Our target is a DNA packaging protein: MADETADTVGVTADDMQSYLNLDSDGDASILEGLISTAESAVMNAIDDTIAVEVYRTYPLFNQAVRVLVDFMYYSRGTLSDQSKAYPPSYAYMINSIRWKIQRDQAAKAGGNDG

We start from this antibody Fv: VH: QVQLQESGPGLVKPSETLSLTCTVSGFSIRKHAWHWVRQAPGKGLEWLGVIASSLFEKYNTPFTSRLTISVDTSKNQFSLKLSSVTAADTAVYYCARLDQYSSPHWGQGTLVTVSS VL: EIVLTQSPDFQSVTPKEKVTITCRASQSVKNYLHWYQQKPDQSPKLLIKHASTLESGIPSRFSGSGSGTDFTLTINSLEAEDAATYYCQQLYSYPWTFGQGTKLEIK

A model of the two together, with the target as the first chain:
């Protein structure tokens, strides 16, 4: 049996609709924008010179994106001051992703790019 | 503006290794995924593989045993090596920056002929 | 691997006519399907991204529709310069794949 995964797209609006328990695709365009923003935010916190295709291969990156989209989705409609910290686990996720990427870069450096 | 240019020998003997280099200008090679696509004369487009930051590489199934794509960040280049070539590997080879969301950039293509 | 099958393989058409090219995927690619145009001795040129979004700089006579497994490229009023080979490409799952191509010629 071959386990074929669709890893080209990372987190999708369909994934977020299920994650957020939404009953329709009425917010698909909004979710797509939030996913893109969340991916950029996580990458910028780690290393924005690494392609998003690399990040999407780390399950914890995709989970950080889902968590951040969840936070942004339910915060986007309030008119109140949103001067707000990211979810507490976010910093832990960022550090863990950074460590895993650095570990994998070190393993590849032994093979030399080139 | 991003520009890609293929370079390498236009003629390769059977059983040898086909080697091509794509030189990228106007953009840092580290920041994106980079693709090779080929087209045999009179035939359709065939995706060969992709590399990003040496941490991500995928190859089309028929090529997993004889195709290697690599990156040289110091020269802003990525390369293709295809071993054990036959006449069936005669094609125009394109390097490309392809992305799901932004506009693609293609090289001009280079014909490689496999012939004695 | 996701196989893309285009129809027709070849079509000879009269200028100003409406042309329809189809692409069927062996499994769902959602909307991650692009349409390319390729003229002889040229690199492929993107026309439509994500099934229906017209690429910047492409004439509005080109349009795309569909999702999942069935996709259509439409040229509403064919121009002589549209004589080319057209390819669909899926970007949903590696390996990425192209359709076999549809060649349009002007009568």
């Amino acid at each position: 049996m071959a386990d074929e995964t669709a890893d080209t797209v990372g987190v999708t609006a369909d994934d977020m609709q299920s994650y957020l328990n939404l009953d329709s695709d009425g917010d698909a365009s909004i979710l797509e924008g939030l996913i893109s923003t969340a991916e950029s935010a996580v990458m910028n916190a780690i290393d924005d010179t690494i392609a998003v295709e690399v990040y999407r291969t780390y399950p914890l990156f995709n989970q950080a994106v889902r968590v951040l989209v969840d936070f942004m989705y339910y915060s986007r409609g309030t008119l109140s001051d949103q001067s707000k910290a990211y979810p507490p686990s976010y910093a832990y996720m960022i550090n863990s992703i950074r460590w895993k990427i650095q570990r994998d870069q070190a393993a590849k450096a032994g093979g030399n790019d080139g | 503006q991003v520009q890609l240019q293929e370079s390498g020998p236009g003629l390769v003997k059977p059983s040898e290794t086909l080697s091509l280099t794509c030189t990228v200008s106007g953009f840092s090679i580290r920041k994106h995924a980079w693709h090779w696509v080929r087209q045999a004369p009179g035939k359709g487009l065939e995706w060969l593989g992709v590399i990003a930051s040496s941490l991500f590489e995928k190859y089309n199934t028929p090529f997993t045993s004889r195709l290697t794509i690599s990156v040289d960040t110091s020269k802003n280049q990525f390369s293709l090596k295809l071993s054990s070539v036959t006449a069936a590997d005669t094609a125009v080879y394109y390097c490309a920056r392809l992305d799901q969301y932004s506009s693609p950039h293609w090289g001009q293509g280079t014909l490689v002929t496999v012939s004695s | 691997e996701i196989v893309l099958t285009q129809s027709p393989d070849f079509q000879s058409v009269t200028p100003k006519e409406k042309v329809t090219i189809t692409c069927r995927a062996s499994q769902s690619v959602k909307n991650y399907l692009h349409w390319y145009q390729q003229k002889p001795d040229q690199s492929p040129k993107l026309l439509i991204k994500h099934a229906s979004t017209l690429e910047s700089g492409i004439p509005s006579r080109f349009s795309g529709s569909g999702s999942g497994t069935d996709f259509t490229l439409t040229i509403n009023s064919l121009e002589a310069e549209d004589a080319a080979t057209y390819y669909c490409q899926q970007l949903y799952s590696y390996p990425w794949t192209f359709g076999q191509g549809t060649k349009l010629e002007i009568k």

Numbering runs sequentially along each chain. Antibody residues carry the label VH or VL, and unlabelled residues belong to the target. Both the structures and the changes in binding come from computation, with nothing measured at the bench.

Let's walk around the site, a mix of helices and loops. In CDR-H1, VH Lys31 rests on Thr49 and VH Ala33 on Glu53. In CDR-H2, VH Leu55 lies against the helical residues Val54, Asp104, Gln105 and Lys108, while VH Phe56 covers Glu53 and Thr57. In CDR-H3, VH Asp99 sits near the similarly charged Glu53, and VH Gln100 hydrogen-bonds to Arg56 and shares Val9 with VL Tyr32. Each step mutates the best design so far, which we'll call the working design.

We begin with VH p.Phe56Tyr and VH p.Gln100Asn, which together are predicted to diminish binding. One adds a hydroxyl to the ring over Glu53 and Thr57, and the other shortens the amide side chain that reaches Arg56. Either could be costly, but the variant cannot be placed reliably, so its contacts are unknown.

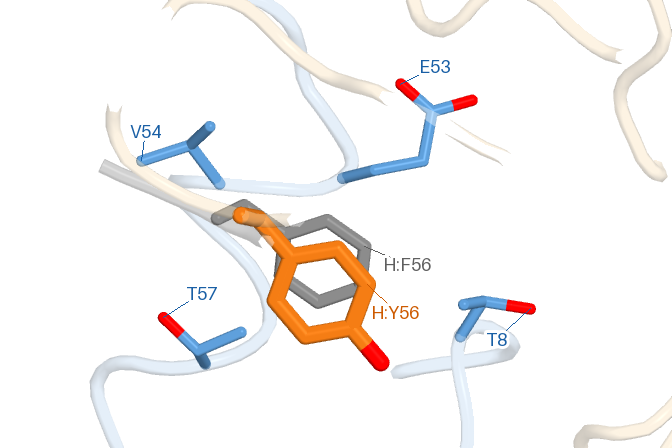
VH p.Phe56Tyr near Glu53, Val54 and Thr57, with the old side chain gray, the new one orange and target residues blue. Throughout, dashed lines are the polar contacts of just the one model drawn; the text follows the consensus of the predictions, so the two can differ.

Next come VH p.Ser53Phe and VL p.Tyr92Phe, and predicted binding diminishes. The serine, in CDR-H2, only grazes Val54, and the tyrosine, in CDR-L3, has no lasting contact. A ring in place of that small serine may crowd the interface, though no dependable pose emerges to check this.

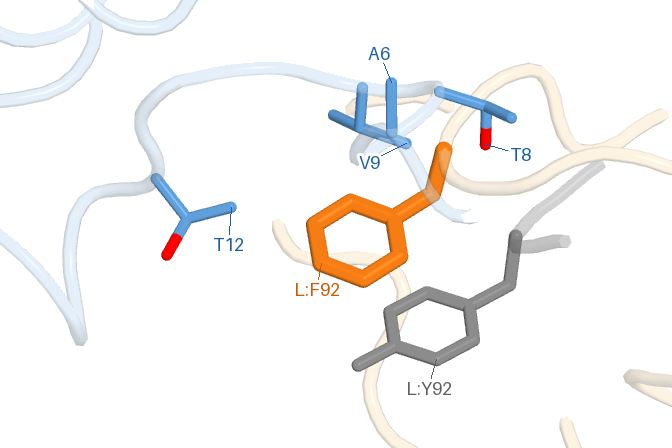
VL p.Tyr92Phe with Ala6, Thr8, Val9 and Thr12.

Pairing VH p.Ser54Met with VH p.Tyr101Ala is also expected to diminish binding. The serine brushes Lys108 and Asp113, and the CDR-H3 tyrosine brushes Arg56. We put a greasy chain beside charged residues and remove an aromatic ring, but with the new arrangement uncertain, we can't say which matters.

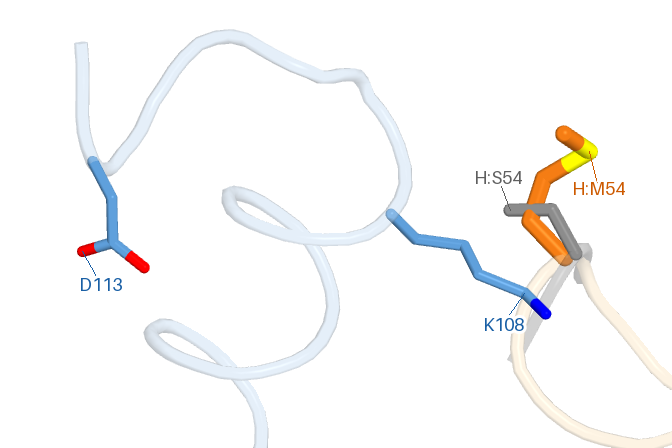
VH p.Ser54Met beside Lys108 and Asp113.

Now take VH p.Lys31Ile with VL p.Tyr94Phe: modelled binding diminishes sharply. The flexible, charged lysine on Thr49 becomes branched and nonpolar, while a ring skimming Asp7 and Glu53 loses its hydroxyl. Losing polar groups may suit this acidic surface poorly, although the variant's position is unresolved.

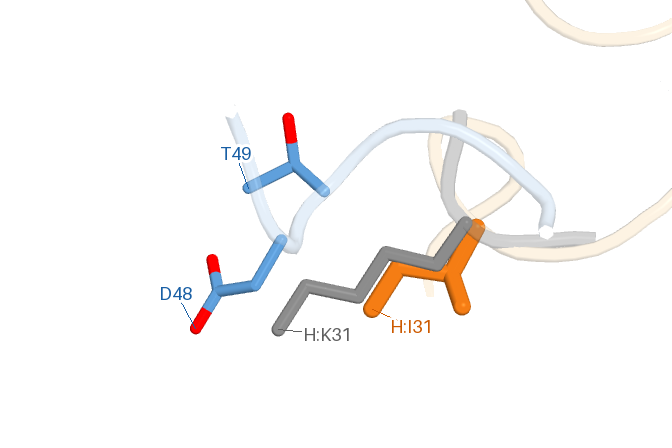
VH p.Lys31Ile next to Asp48 and Thr49.

The next step combines VH p.Arg30Lys, VH p.Leu55Asn and VH p.Tyr101Leu, and is predicted to diminish binding. The arginine and tyrosine touch the target lightly, whereas the leucine nestles against Val54, Asp104, Gln105 and Lys108. Making it polar is a plausible cost, but we have neither a trustworthy pose nor a separate test.

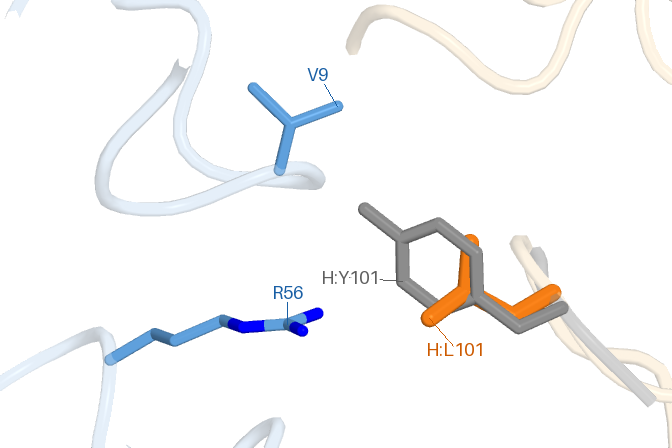
VH p.Tyr101Leu near Val9 and Arg56, with the variant laid onto the earlier design's pose.

What about VH p.Ser53Met alone? It is predicted to diminish binding, and the light touch on Val54 gives way to an uncertain placement. Both larger residues tried here accompany a decline, which suggests that room is limited.

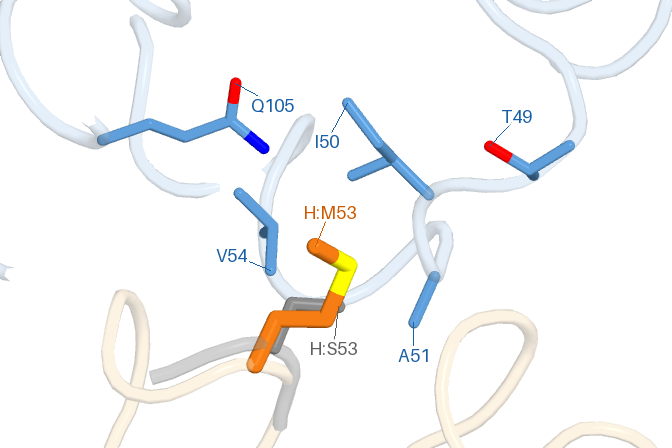
VH p.Ser53Met among Ile50, Ala51, Val54 and Gln105.

We turn to VH p.Phe56Leu, which is predicted to boost binding and enters the working design. Leucine keeps the contact with Glu53 and gives up the ring's contact with Thr57. Added contact therefore doesn't explain the gain. Perhaps a smaller nonpolar side chain settles more easily against the carbon stretch of the glutamate.

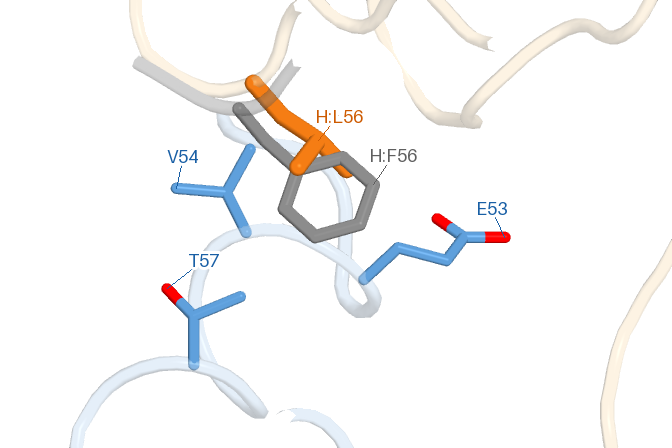
VH p.Phe56Leu with Glu53, Val54 and Thr57.

At the same position, VH p.Leu56Ile greatly diminishes computed binding. Leucine rests on Glu53, but its isomer yields no reliable complex. Isoleucine branches right next to the backbone, so we can infer that shape matters here as well as size and greasiness.

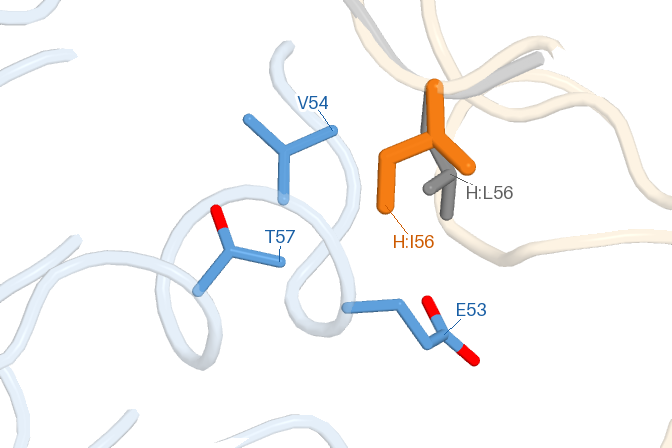
VH p.Leu56Ile with Glu53, Val54 and Thr57.

With VH p.Ser54Gly and VH p.Tyr101Phe, predicted binding is essentially unchanged, so neither is kept. In the working design, the serine now leans on Lys108, and the tyrosine hydrogen-bonds to the backbone of Val11 and Thr12 while contacting Thr12, Ile35 and Arg56. Both replacements make only glancing contacts, and phenylalanine has no hydroxyl for those bonds. Meanwhile VH Ser53 gains contact with Ile50 and a hydrogen bond to the Ala51 backbone, which may compensate.

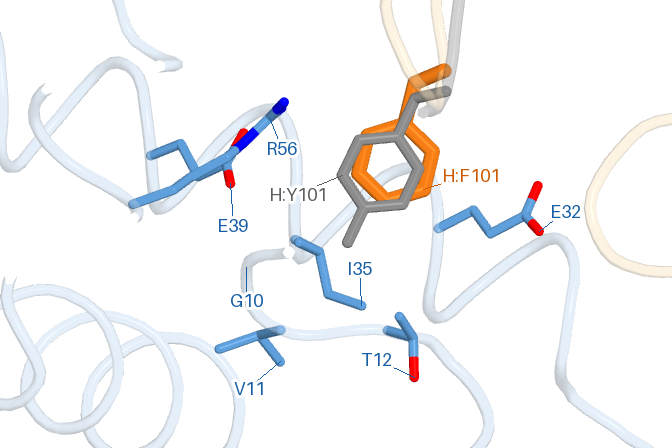
VH p.Tyr101Phe among Val11, Thr12, Ile35, Glu39 and Arg56.

Then we try VH p.Leu55Thr, VH p.Gln100Ser and VL p.Tyr32His, a set expected to diminish binding. Beforehand, the leucine meets Val54, Asp104 and Gln105, the glutamine touches Arg56 and bonds to the Gly10 backbone, and the CDR-L1 tyrosine covers Val9 and Thr12. Each replacement is smaller, so lost packing seems plausible, though the new pose is too doubtful to tell.

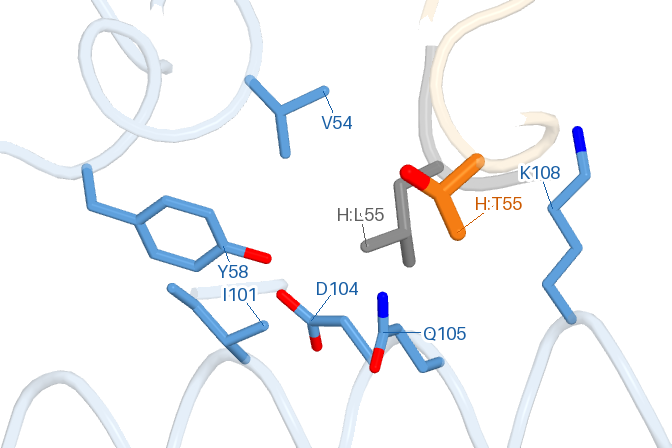
VH p.Leu55Thr facing Val54, Asp104, Gln105 and Lys108.

Consider VH p.Lys58Arg with VH p.Gln100Pro. They boost predicted binding, and we carry both forward. In CDR-H2, the arginine just reaches Thr57, where lysine has no consistent contact. Proline trades the Gly10 bond and Arg56 contact for packing against Val9. VH Tyr101 also gains contact with Val9 and a hydrogen bond to its backbone, and VL Trp96 meets Thr8. Proline may stiffen CDR-H3 around the nonpolar valine, but neither mutation is tested alone.

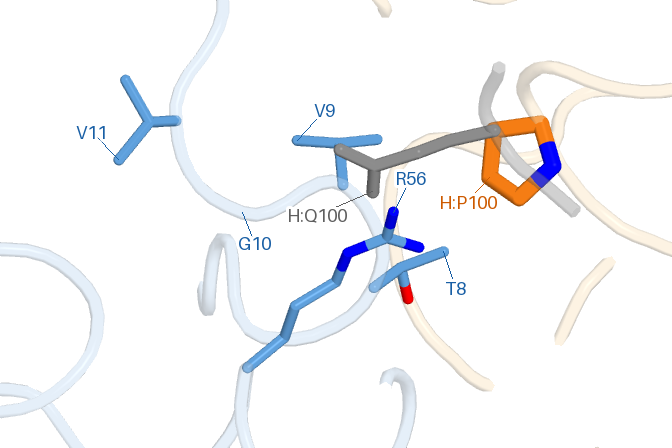
VH p.Gln100Pro with Thr8, Val9, Gly10 and Arg56.

For VH p.His32Gly plus VL p.Gln27Leu, the prediction is diminished binding. The CDR-H1 position grazes Ala51 and Glu53 either way, and the CDR-L1 position stays disengaged. Next door, VH Ala33 loses a backbone hydrogen bond that the working design makes to Glu53, possibly because glycine loosens the loop.

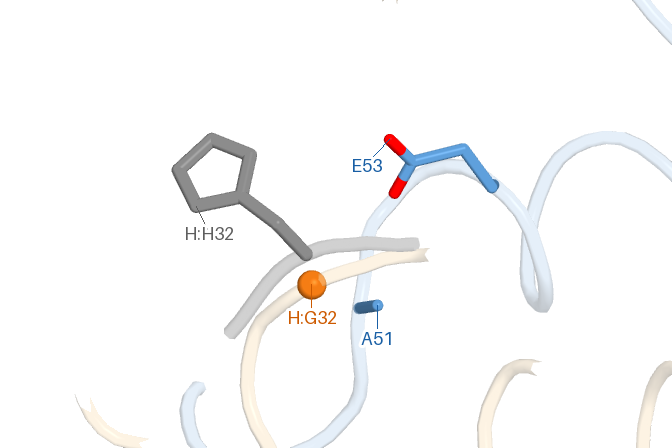
VH p.His32Gly beside Ala51 and Glu53.

Introducing VH p.Ser102Glu leaves modelled binding about level, and we keep the serine. Neither residue at this CDR-H3 position holds a contact with the target, so the added charge presumably has little to act on.

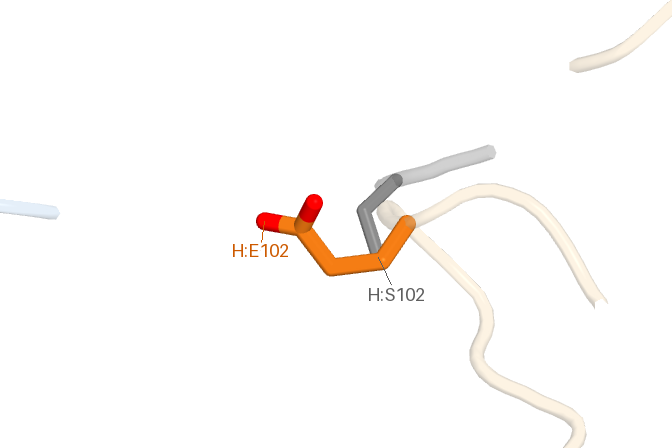
VH p.Ser102Glu, with no target residue close enough to be drawn.

Over in CDR-L3, VL p.Leu91His is predicted to diminish binding. Both side chains only skim Thr8 and Val9, but their neighbours respond: VH Pro100 and VL Tyr92 lose their packing against Val9, while VL Tyr94 picks up Asp7. The polar ring may disturb the hydrophobic cluster around the valine.

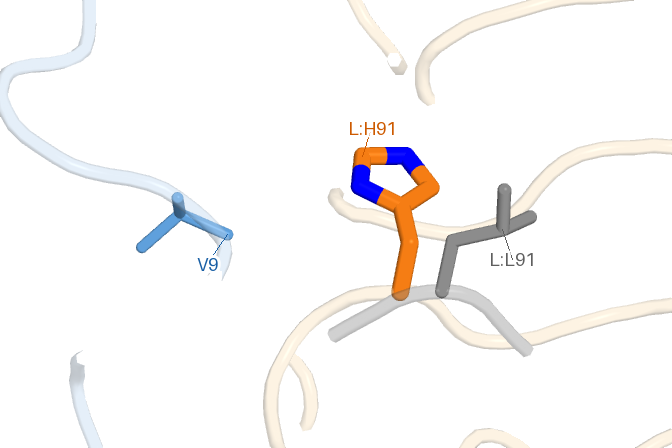
VL p.Leu91His near Val9.

Back in CDR-H1, we make VH p.Arg30Gly and VH p.Ala33Tyr, and expected binding diminishes steeply. The arginine lightly touches Thr49, Ile50 and Ala51, while the alanine sits against Glu53 and bonds to it through its own backbone. Tyrosine may be too large there, or glycine too flexible. No credible pose is available to separate these ideas.

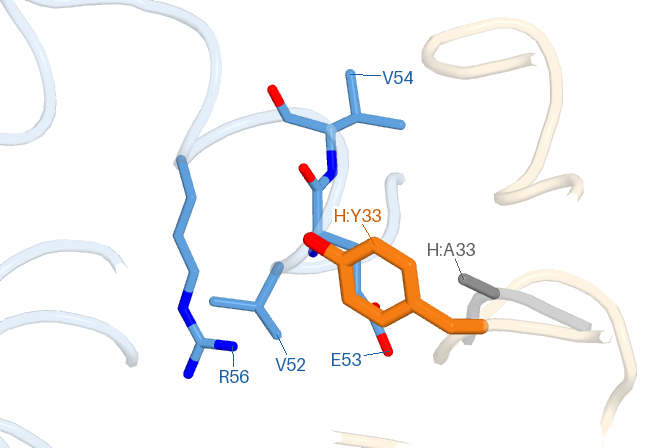
VH p.Ala33Tyr near Val52, Glu53, Val54 and Arg56, with the variant laid onto the earlier design's pose.

Combining VH p.Asp99Thr and VL p.Ser93Leu makes little difference to predicted binding, so the working design stands. Threonine removes the negative charge near Glu53, but also the aspartate's salt bridge to Arg56. In CDR-L3, leucine firms up a faint contact with Thr5, while VH Ala33 loses its bond to Glu53. These gains and losses may cancel.

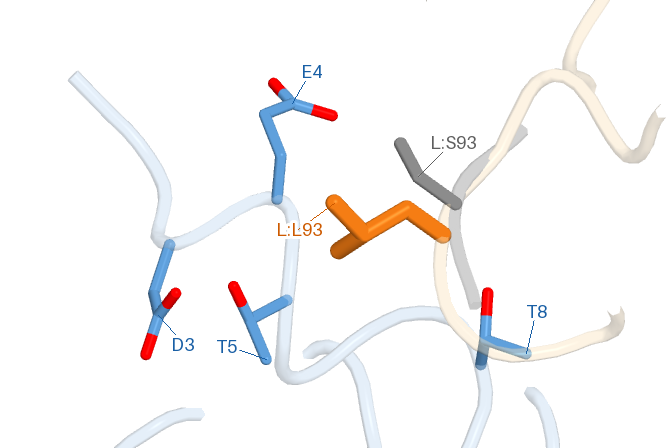
VL p.Ser93Leu with Asp3, Glu4, Thr5 and Thr8.

Now we make VH p.Asp99Gly, VL p.Ser52Thr and VL p.Trp96Tyr. The combination is predicted to boost binding, and all three are kept. Glycine makes no stable contact, shedding both the repulsion from Glu53 and the bridge to Arg56. The CDR-L2 threonine, like the serine, stays off the target, and tyrosine takes over tryptophan's contact with Thr8. VH Ala33 again loses its bond to Glu53, so that bond appears dispensable. Charge relief may help, but the previous step removes the same charge without a net gain, so the contacts leave the cause open.

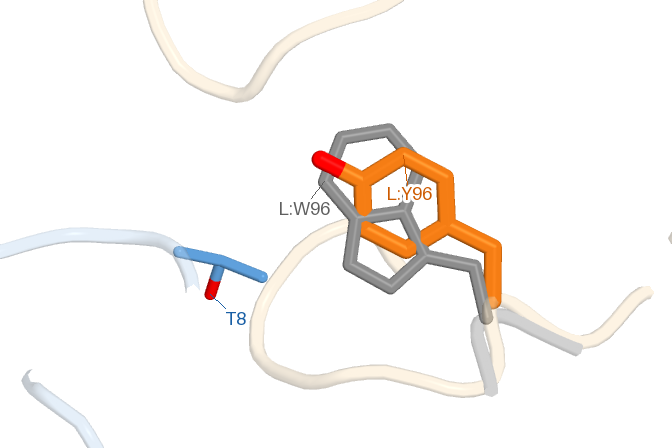
VL p.Trp96Tyr beside Thr8.

That gives us the best design overall: VH: QVQLQESGPGLVKPSETLSLTCTVSGFSIRKHAWHWVRQAPGKGLEWLGVIASSLLERYNTPFTSRLTISVDTSKNQFSLKLSSVTAADTAVYYCARLGPYSSPHWGQGTLVTVSS VL: EIVLTQSPDFQSVTPKEKVTITCRASQSVKNYLHWYQQKPDQSPKLLIKHATTLESGIPSRFSGSGSGTDFTLTINSLEAEDAATYYCQQLYSYPYTFGQGTKLEIK

It carries VH p.Phe56Leu, VH p.Lys58Arg, VH p.Asp99Gly, VH p.Gln100Pro, VL p.Ser52Thr and VL p.Trp96Tyr. Together they are predicted to boost binding greatly over the start, with moderate confidence in the modelled interface.

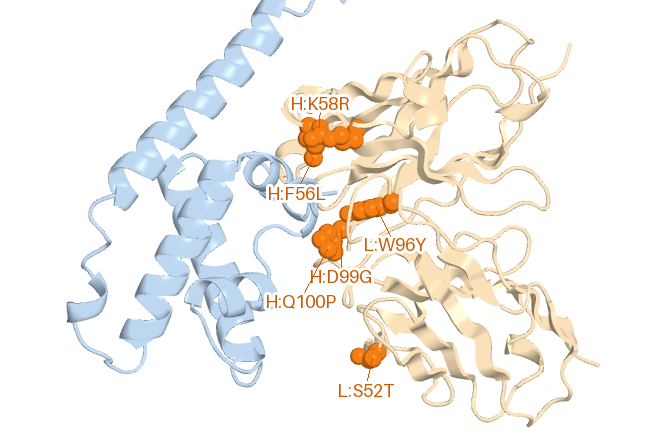
The whole final complex, with the target pale blue, the binder pale orange and side chains that differ from the start as orange spheres.

So what does this target want? The predictions favor rings around Val9, supplied by VH Pro100, VH Tyr101, VL Tyr32 and VL Tyr92, with VL Tyr94 and VL Tyr96 against Thr8. On the CDR-H2 side, they favor VH Leu55 against Val54, Asp104 and Gln105, and VH Leu56 against Glu53. Basic side chains add polar links in the final model, though none is tested alone: VH Arg58 pairs with Asp7, VL Lys30 pairs with Asp14 and Asp15, and VH Arg30 hydrogen-bonds to Thr49.

The single mutations argue against isoleucine at VH 56, bulk at VH 53 and histidine at VL 91. More tentatively, since the evidence comes from combinations, the predictions favor keeping VH Lys31, a small residue at VH 33 and glycine at VH 99, and avoiding short polar side chains at VH 55.